# Reshaping a minibinder for phosphoglycolate phosphatase

An aspartate juts from a surface helix of bacterial phosphoglycolate phosphatase, offering its charged oxygens to nearby hydrogen-bond donors. It belongs to the site targeted here by a 72-residue minibinder. Every structure and change in binding described below was predicted by computation, and none was observed experimentally.

Target sequence: MKAAIFDLDGTLVDSAPDIAHAVNLMLADRGAPAQEVAFIETLVGEGARMLVVKLHRALGLPESDVDRDTRIYLNHYAARPVAESTLYADAATALPALRAAGIRLGVCTNKPEALAVQVLDRLGLLPHLSAVVGADTTPHVKPDPRPLLHTIEALGVTPGETVFVGDTGIDLACARAAGVRCRIVDWGTGRAVPIEEAARLRRFADLLPVPA

Starting binder: ASISVVRSEEGNLFVKIRKGGKSVVFPWGKDKELVKNAFKVLGIKKDEEFTLEADDEKAEEVAEFVKEVLNS

Predicted starting complex, target first:
């Protein structure tokens, strides 16, 4: 194991409260009722546009408004990206420890690159990373394997030397298509992903090499 | 291809190299290996010309380093 690549939302960061705040400001702008954080969390993982597509379908809002409302949502999110977001599990101590052990670290997320950088920066993870790949870093998004393969190449490693850590079936599908081992976290939305117990991740420190 | 410097709110510097609708973002620290990896993933060859998108005081230093790595 020479590299670990992480999803951001729901894996490293409990970002659902700040995402929900921005979504609810967009809904208020169009006179629609606010939604619960837990419901909005179920819509996260396929990128901002798909979040708004799913939201509009659930609420009976017009598909023709999706691009407009995605833009409005992202503007609200960008104005307040880290007000209530916190790190999951042991991320704050484990990521520096992984780096100190010689493991290269990256992020591969369907969040826009600039917003991902802002969140990682505010939560203190950015200095430990050697690559950040967002929704617009390449022409493709997860579950397409190409953003993950792009991240791997930027780290200077191979798929066989890499673990991808995520919290959704999108992450699992992405890793499988890329030929990369996948670990699914046991918190948040990760609990609902069907996977072997050996592929569960309870702490980020469990990625550290076991002494021979 | 373009080179830019991304300065975060906390003052961390990152280099962004972009070509053909793809980019690589990595920390500034004069790390030749990260720069070489960026060339590989972006398909950058020794005859590549760079546009500097200069919004930061470090931008010229970064561009010089990137060009030196390309020529080494």
């Amino acid at each position: 194991m020479k590299a670990a690549i992480f999803d951001l939302d729901g894996t490293l960061v409990d970002s659902a409260p700040d995402i929900a705040h921005a979504v609810n400001l967009m809904l208020a702008d169009r006179g629609a009722p606010a939604q619960e954080v837990a419901f909005i969390e179920t819509l996260v993982g396929e990128g901002a546009r798909m979040l708004v597509v799913k939201l509009h379908r659930a609420l009976g809002l017009p598909e023709s408004d999706v691009d407009r409302d995605t833009r409005i949502y992202l503007n609200h999110y960008a104005a307040r990206p880290v007000a209530e977001s916190t790190l999951y599990a042991d991320a704050a101590t484990a990521l520096p420890a992984l780096r100190a052990a010689g493991i290269r670290l990256g992020v591969c997320t369907n969040k826009p690159e600039a917003l991902a950088v802002q969140v990682l920066d505010r939560l203190g993870l950015l200095p430990h990373l050697s690559a950040v790949v967002g929704a617009d870093t390449t022409p493709h998004v997860k579950p397409d394997p190409r953003p993950l393969l792009h991240t791997i190449e930027a780290l200077g490693v191979t798929p066989g030397e890499t673990v991808f850590v995520g919290d959704t079936g999108i992450d699992l599908a992405c890793a499988r298509a890329a030929g990369v081992r996948c670990r699914i976290v046991d918190w948040g939305t990760g609990r609902a992903v069907p996977i072997e117990e050996a592929a569960r991740l309870r702490r980020f420190a469990d990625l550290l090499p076991v002494p021979a | 291809a373009s080179i830019s410097v991304v300065r975060s709110e906390e003052g961390n510097l990152f280099v962004k190299i972009r070509k053909g609708g793809k980019s690589v973002v990595f920390p500034w620290g004069k790390d030749k290996e990260l720069v070489k990896n960026a060339f590989k993933v972006l398909g950058i060859k020794k005859d590549e010309e760079f546009t500097l998108e200069a919004d930061d005081e470090k931008a010229e230093e970064v561009a010089e380093f990137v060009k030196e790595v390309l020529n080494s």

In the starting model, that aspartate, Asp121, was hydrogen-bonded to the binder's Ser8, Glu9, Glu10 and Asn12, around the turn between its first two strands. The binder's third strand ran past the target's Glu113 and Thr137, and its first helix rested against Ser130, His150 and Glu153.

In each round, a script made substitutions in the parent, the best design so far. Substitutions always refer to the binder.

## Round 1: G21D and V25S

With G21D and V25S, predicted affinity was higher. In the third strand, Val25 had rested against the target's Glu113, whereas serine hydrogen-bonded to it, and binder Ser23 gave up its own bond to that glutamate. In the preceding loop, Asp21 settled against the target's Pro139, which glycine had only grazed. A hydroxyl plausibly suits a carboxylate better than valine's methyl groups do, though neither substitution was tested alone. Both were carried forward.

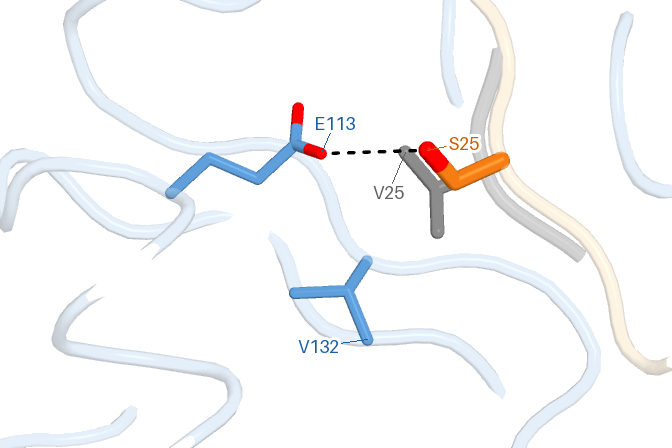
V25S beside Glu113 and Val132, with the old side chain in gray, the new one in orange and target residues in blue. These views use one predicted model apiece and draw its polar contacts as dashes; only those that persist from model to model count as bonds in the text.

## Round 2: E9P and K16V

E9P with K16V made a far poorer predicted binder. In the parent, loop residue Glu9 formed a backbone hydrogen bond to the target's Asp121 and a salt bridge to Arg122, while Lys16, in the second strand, paired with the target's Glu113. The variant could not be placed reliably. Proline lacks a backbone NH and neither new residue is charged, so either substitution could have been responsible.

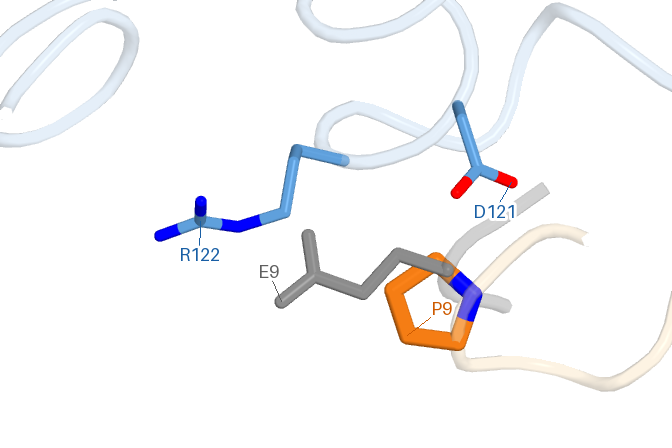
E9P near the target's Asp121 and Arg122.

## Round 3: E9L and K22F

The design carrying E9L and K22F underperformed badly in silico. It had no dependable binding geometry, leaving only the parent's contacts as clues. Leucine could not reproduce Glu9's salt bridge with the target's Arg122, and a rigid phenylalanine may have fitted poorly where the third strand's flexible Lys22 had lain against the target's His150.

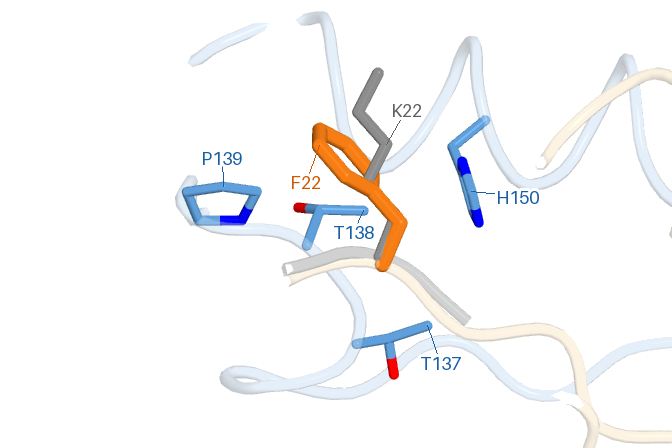
K22F with the target's Thr137, Thr138, Pro139 and His150.

## Round 4: D21V and S23L

Predicted affinity was much lower after D21V and S23L. Binder Asp21 had touched the target's Pro139, and the backbone of Ser23 had hydrogen-bonded to Thr137 and His150. The new complex was too uncertain to read, but greasy, branched side chains may have disturbed the close approach of this loop and strand.

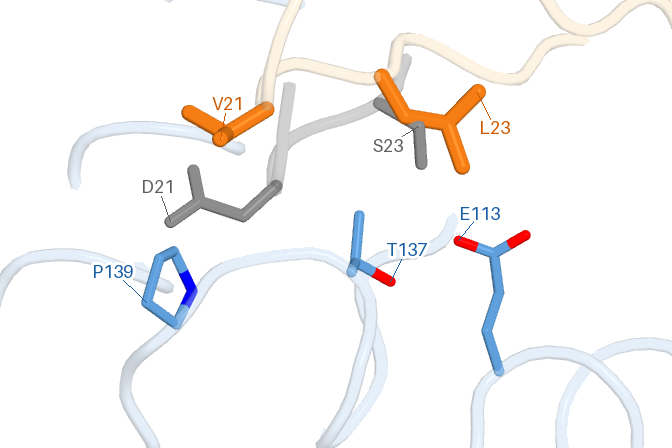
D21V and S23L near the target's Glu113, Thr137 and Pro139.

## Round 5: E10H and L34Q

Combining E10H and L34Q gave a much poorer predicted binder. His10 removed a negative charge beside the target's Asp121, hydrogen-bonded to it and touched Arg122, but the backbone bonds from binder positions 9 and 10 to Asp121 disappeared. In the first helix, Gln34 exchanged leucine's packing against the target's Ser130 for a bond to its backbone. The new polar contacts apparently did not repay these losses.

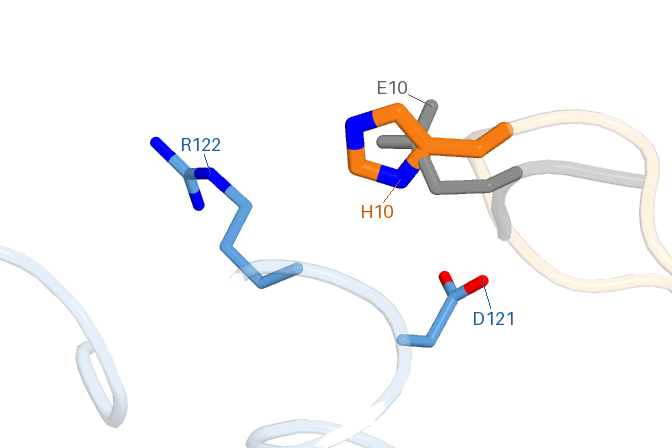
E10H beside the target's Asp121 and Arg122.

## Round 6: V41A and K58E

V41A and K58E left predicted affinity about the same, and the parent was retained. In the first helix, Val41 had touched the target's His150, Glu153 and Ala154, while alanine reached only Glu153. Binder Asn37 also let go of Ala154. New packing by the binder's Phe14, Phe26 and Pro27 may have compensated. Position 58, in the second helix, had no lasting target contact in either form.

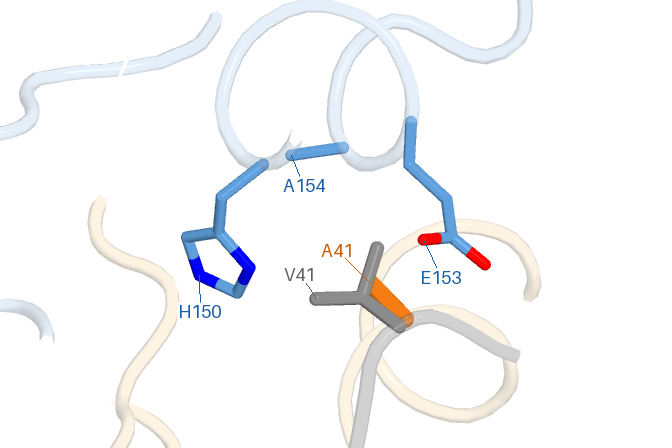
V41A with the target's His150, Glu153 and Ala154.

## Round 7: D21F and K40Q

Together, D21F and K40Q underperformed the parent by a wide margin in silico. Phe21 lay against the target's Pro139 as aspartate had, while Gln40, in the first helix, lost lysine's contact with the target's Glu153. Removing a positive charge near that glutamate may have hurt, although these contacts hardly explain so large a drop.

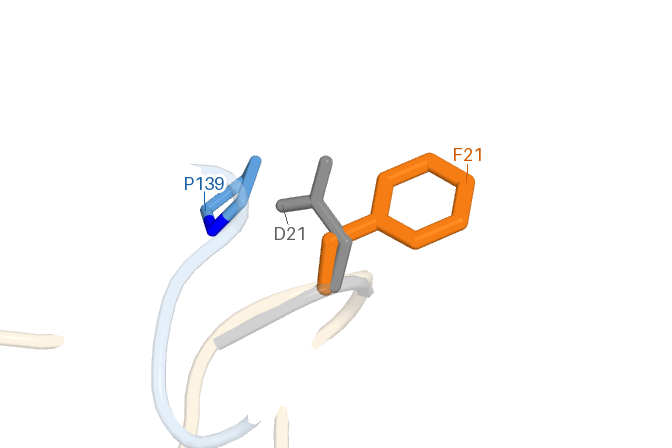
D21F next to the target's Pro139.

## Round 8: S8R and E9K

A far poorer predicted binder came from S8R and E9K. The parent's Ser8 had hydrogen-bonded to the target's Asp121, and Glu9 had paired with Arg122. No trustworthy placement emerged for the variant. Arginine may have been too bulky at position 8, and lysine would have turned an attraction to Arg122 into repulsion.

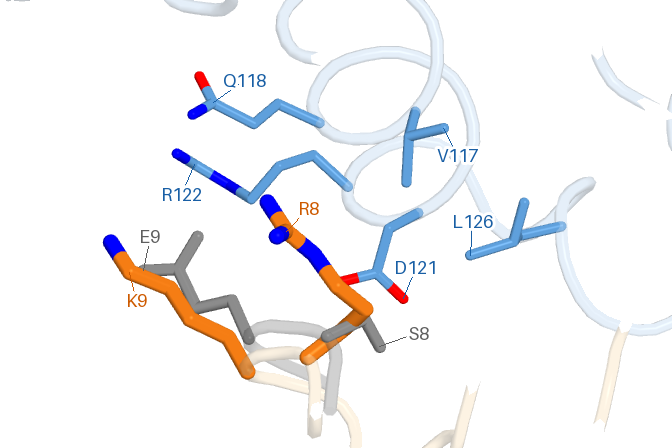
S8R and E9K near the target's Val117, Asp121 and Arg122.

## Round 9: E10D and N12D

With E10D and N12D, predicted affinity was far lower. Both positions lost their hydrogen bonds to the target's Asp121, as did binder Ser8. Asp10 made no persistent contact, and Asp12, in the second strand, merely brushed the target's Pro127. Replacing an amide donor with an acid, while shortening its acidic neighbor, probably made the turn repel Asp121.

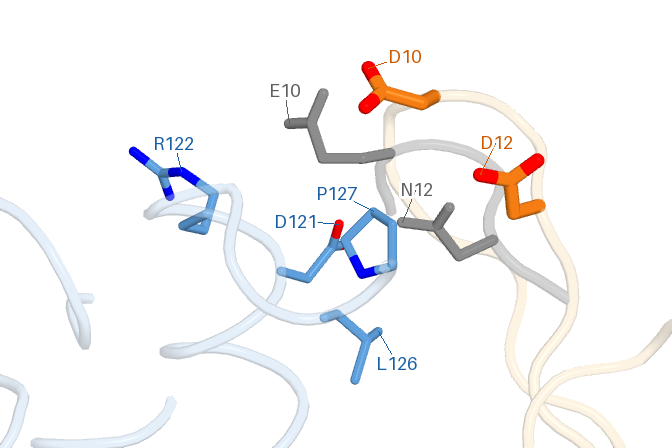
E10D and N12D with the target's Asp121, Arg122, Leu126 and Pro127.

## Round 10: P27L and K40R

The P27L and K40R variant underperformed in silico. In the third strand, Pro27 had rested on the target's Ser130, whereas leucine met Pro127. Arg40 replaced lysine's packing against the target's Glu153 with a hydrogen bond to its backbone. Both positions stayed engaged, so the contacts offer no clear cause.

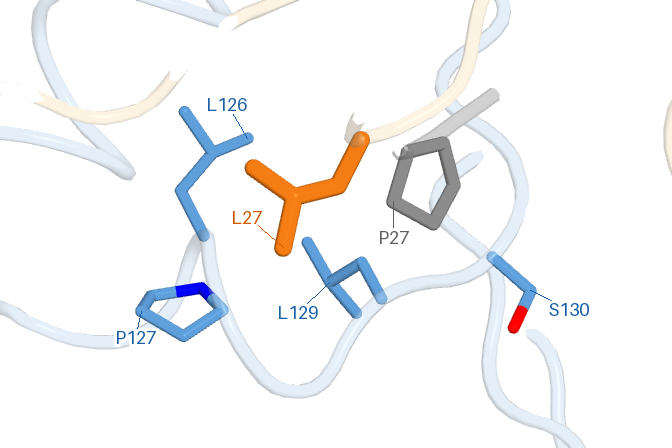
P27L beside the target's Leu126, Pro127, Leu129 and Ser130.

## Round 11: S8T and P27A

S8T and P27A produced a better predicted binder, which became the parent. Thr8 preserved serine's hydrogen bond and packing with the target's Asp121. Ala27 touched the target's Pro127 and formed a backbone-to-backbone hydrogen bond with Leu129, while binder Phe14 and Phe26 gained contacts with Val132 and Ser130, respectively. Alanine supplies the backbone NH that proline lacks, an appealing explanation, though threonine may also have contributed.

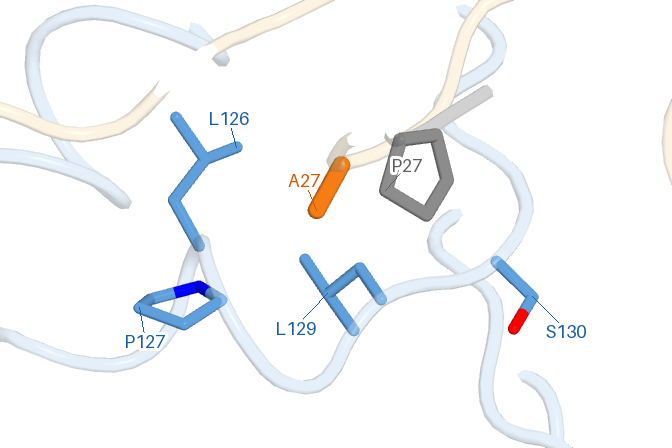
P27A beside the target's Leu126, Pro127, Leu129 and Ser130.

## Round 12: T8Y

T8Y alone made predicted affinity much lower. Tyrosine spread from the first strand across the target's Val117, Gln118 and Asp121, but lost threonine's hydrogen bond. Farther away, binder residues 21, 22 and 23 lost contacts with Pro139, His150 and Thr137, respectively. The large ring may have levered the binder out of position.

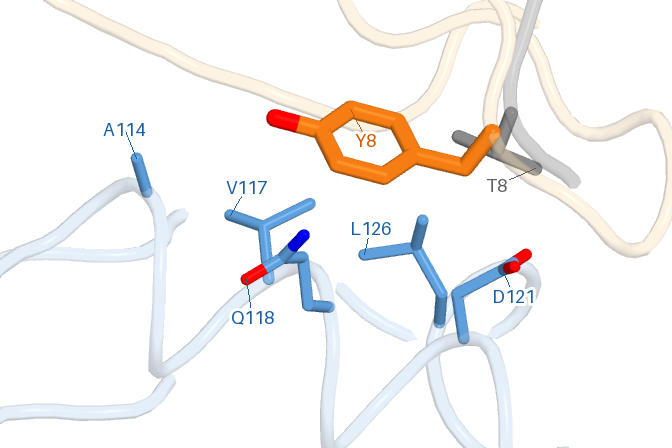
T8Y near the target's Val117, Gln118 and Asp121.

## Round 13: E10Y and A27L

E10Y plus A27L yielded a poorer predicted binder. Tyr10 kept glutamate's backbone bond to the target's Asp121 and its packing there and on Arg122. Leu27 touched the target's Leu126 and Pro127 but lost the backbone bond to Leu129. Binder Ser25 also lost its backbone pairing with Val132, and Asn12 and Val24 shed packing contacts. As in round 10, leucine may have been too large for position 27, though it was never tested alone.

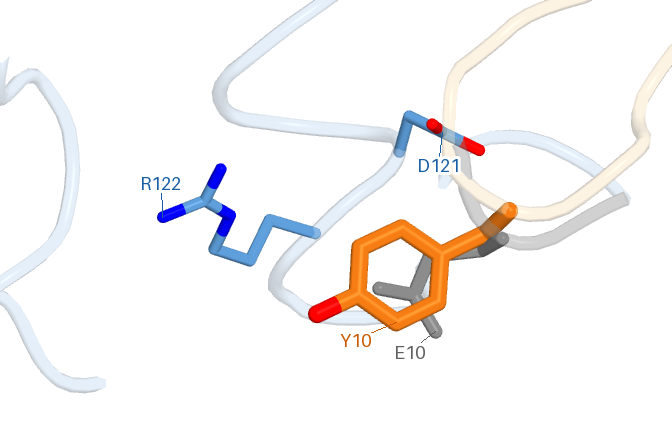
E10Y with the target's Asp121 and Arg122.

## Round 14: T8S and E10R

Predicted affinity was lower with T8S and E10R. Ser8 engaged the target's Asp121 much as threonine had. Arg10 kept the backbone bond to Asp121, removed the like-charge pairing and added a hydrogen bond to the backbone of Arg122. These contacts do not explain the decline, although losing threonine's methyl group or bringing two arginines together might.

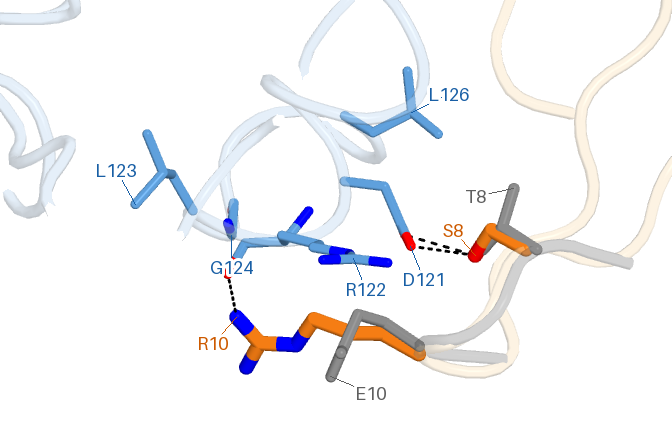
T8S and E10R near the target's Asp121, Arg122 and Leu126.

## Round 15: S23E and L34K

The pairing of S23E and L34K strongly underperformed in silico. Glu23 brought a negative charge close to the target's Glu113 and lost serine's backbone bond to Thr137. Lys34 still touched the target's Ser130, but no longer Arg104 as leucine had. Binder Asp21 and Lys22 lost their packing, and Ala27 its bond to Leu129, despite a new contact with Leu126. Repulsion at either substituted position could have shifted the strand.

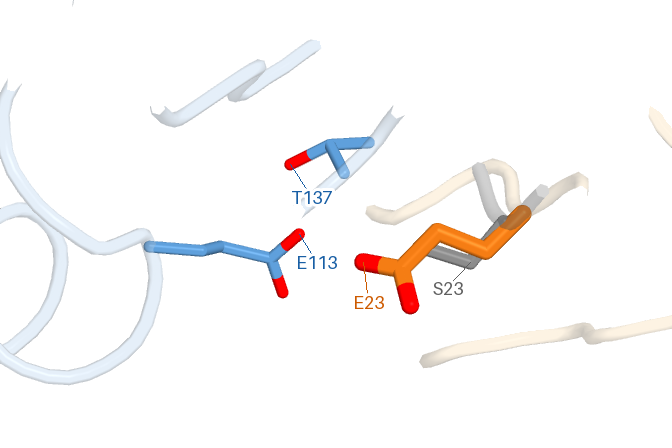
S23E beside the target's Glu113 and Thr137.

## Round 16: F14V

F14V outperformed the parent in silico and was carried forward. From the second strand, Phe14 had reached the target's Val117, Leu126 and Val132, whereas valine touched only Leu126. The gain thus came with less contact at this position. Valine favors strands, and its smaller size may have let the sheet sit more comfortably.

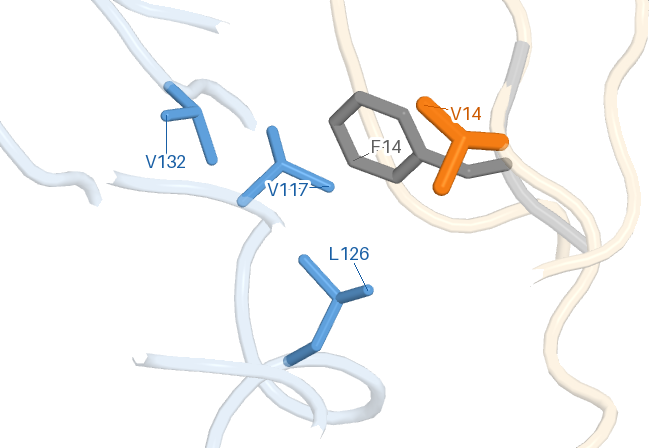
F14V with the target's Val117, Leu126 and Val132.

## Round 17: D21H

Predicted affinity was essentially unchanged by D21H, so the parent stayed. Histidine only skimmed the target's Thr137, Thr138 and Pro139, where aspartate had rested against Pro139. This suggests that neither that contact nor the negative charge was essential.

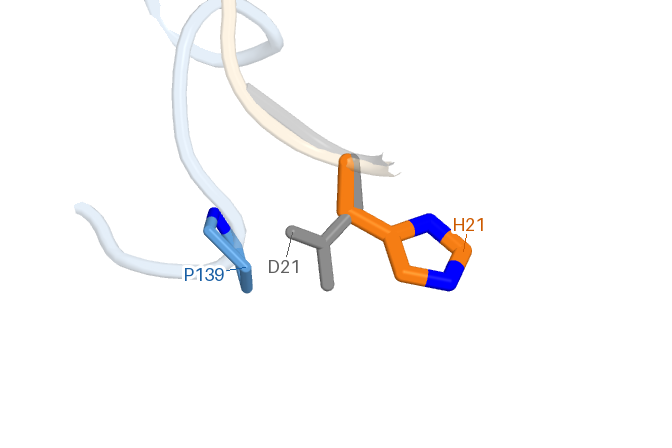
D21H next to the target's Pro139.

## The final design

The best design came from round 16 and carried S8T, F14V, G21D, V25S and P27A. It was a far better predicted binder than the starting design, with a confidently modelled interface.

Final binder: ASISVVRTEEGNLVVKIRKGDKSVSFAWGKDKELVKNAFKVLGIKKDEEFTLEADDEKAEEVAEFVKEVLNS

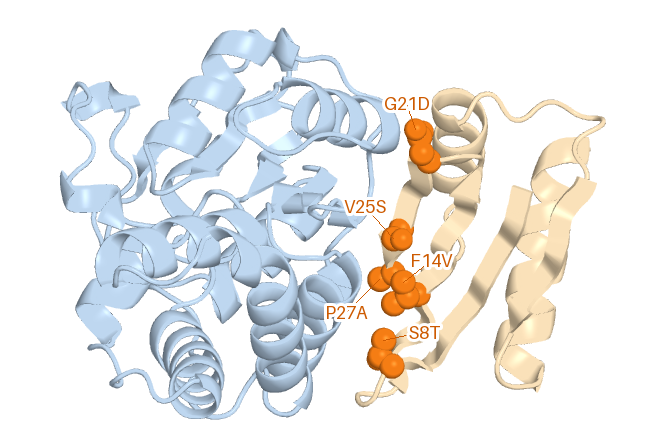
The final complex, with the target in pale blue, the binder in pale orange and side chains that differ from the start as orange spheres.

## What this target wants from a binder

The predictions favor a compact, hydrogen-bonding turn around the target's Asp121: a small hydroxyl residue such as threonine at binder position 8, asparagine at 12, and backbone bonds from 9 and 10. Every variant that replaced Glu9 or Glu10 had lower predicted affinity, although each also carried another substitution.

They also favor small side chains along the third strand, where the binder's Ser23, Ser25 and Ala27 paired backbone to backbone with the target's Thr137, Val132 and Leu129, respectively. The target's Glu113 was met by a hydroxyl at position 25 and a positive charge at 16. Modest hydrophobic residues completed the modelled fit, with Val14 on the target's Leu126, Leu34 on Ser130, and Val41 on His150 and Glu153.

The clearest things to avoid are large aromatic rings at positions 8 and 14, where single substitutions favored the smaller residue. Paired substitutions argue more tentatively against proline or leucine at 27, acids at 12 or 23, and positive charges facing the target's Arg122 or Arg104. Overall, the predictions favor side chains that leave room for the binder's backbone to hydrogen-bond to the target.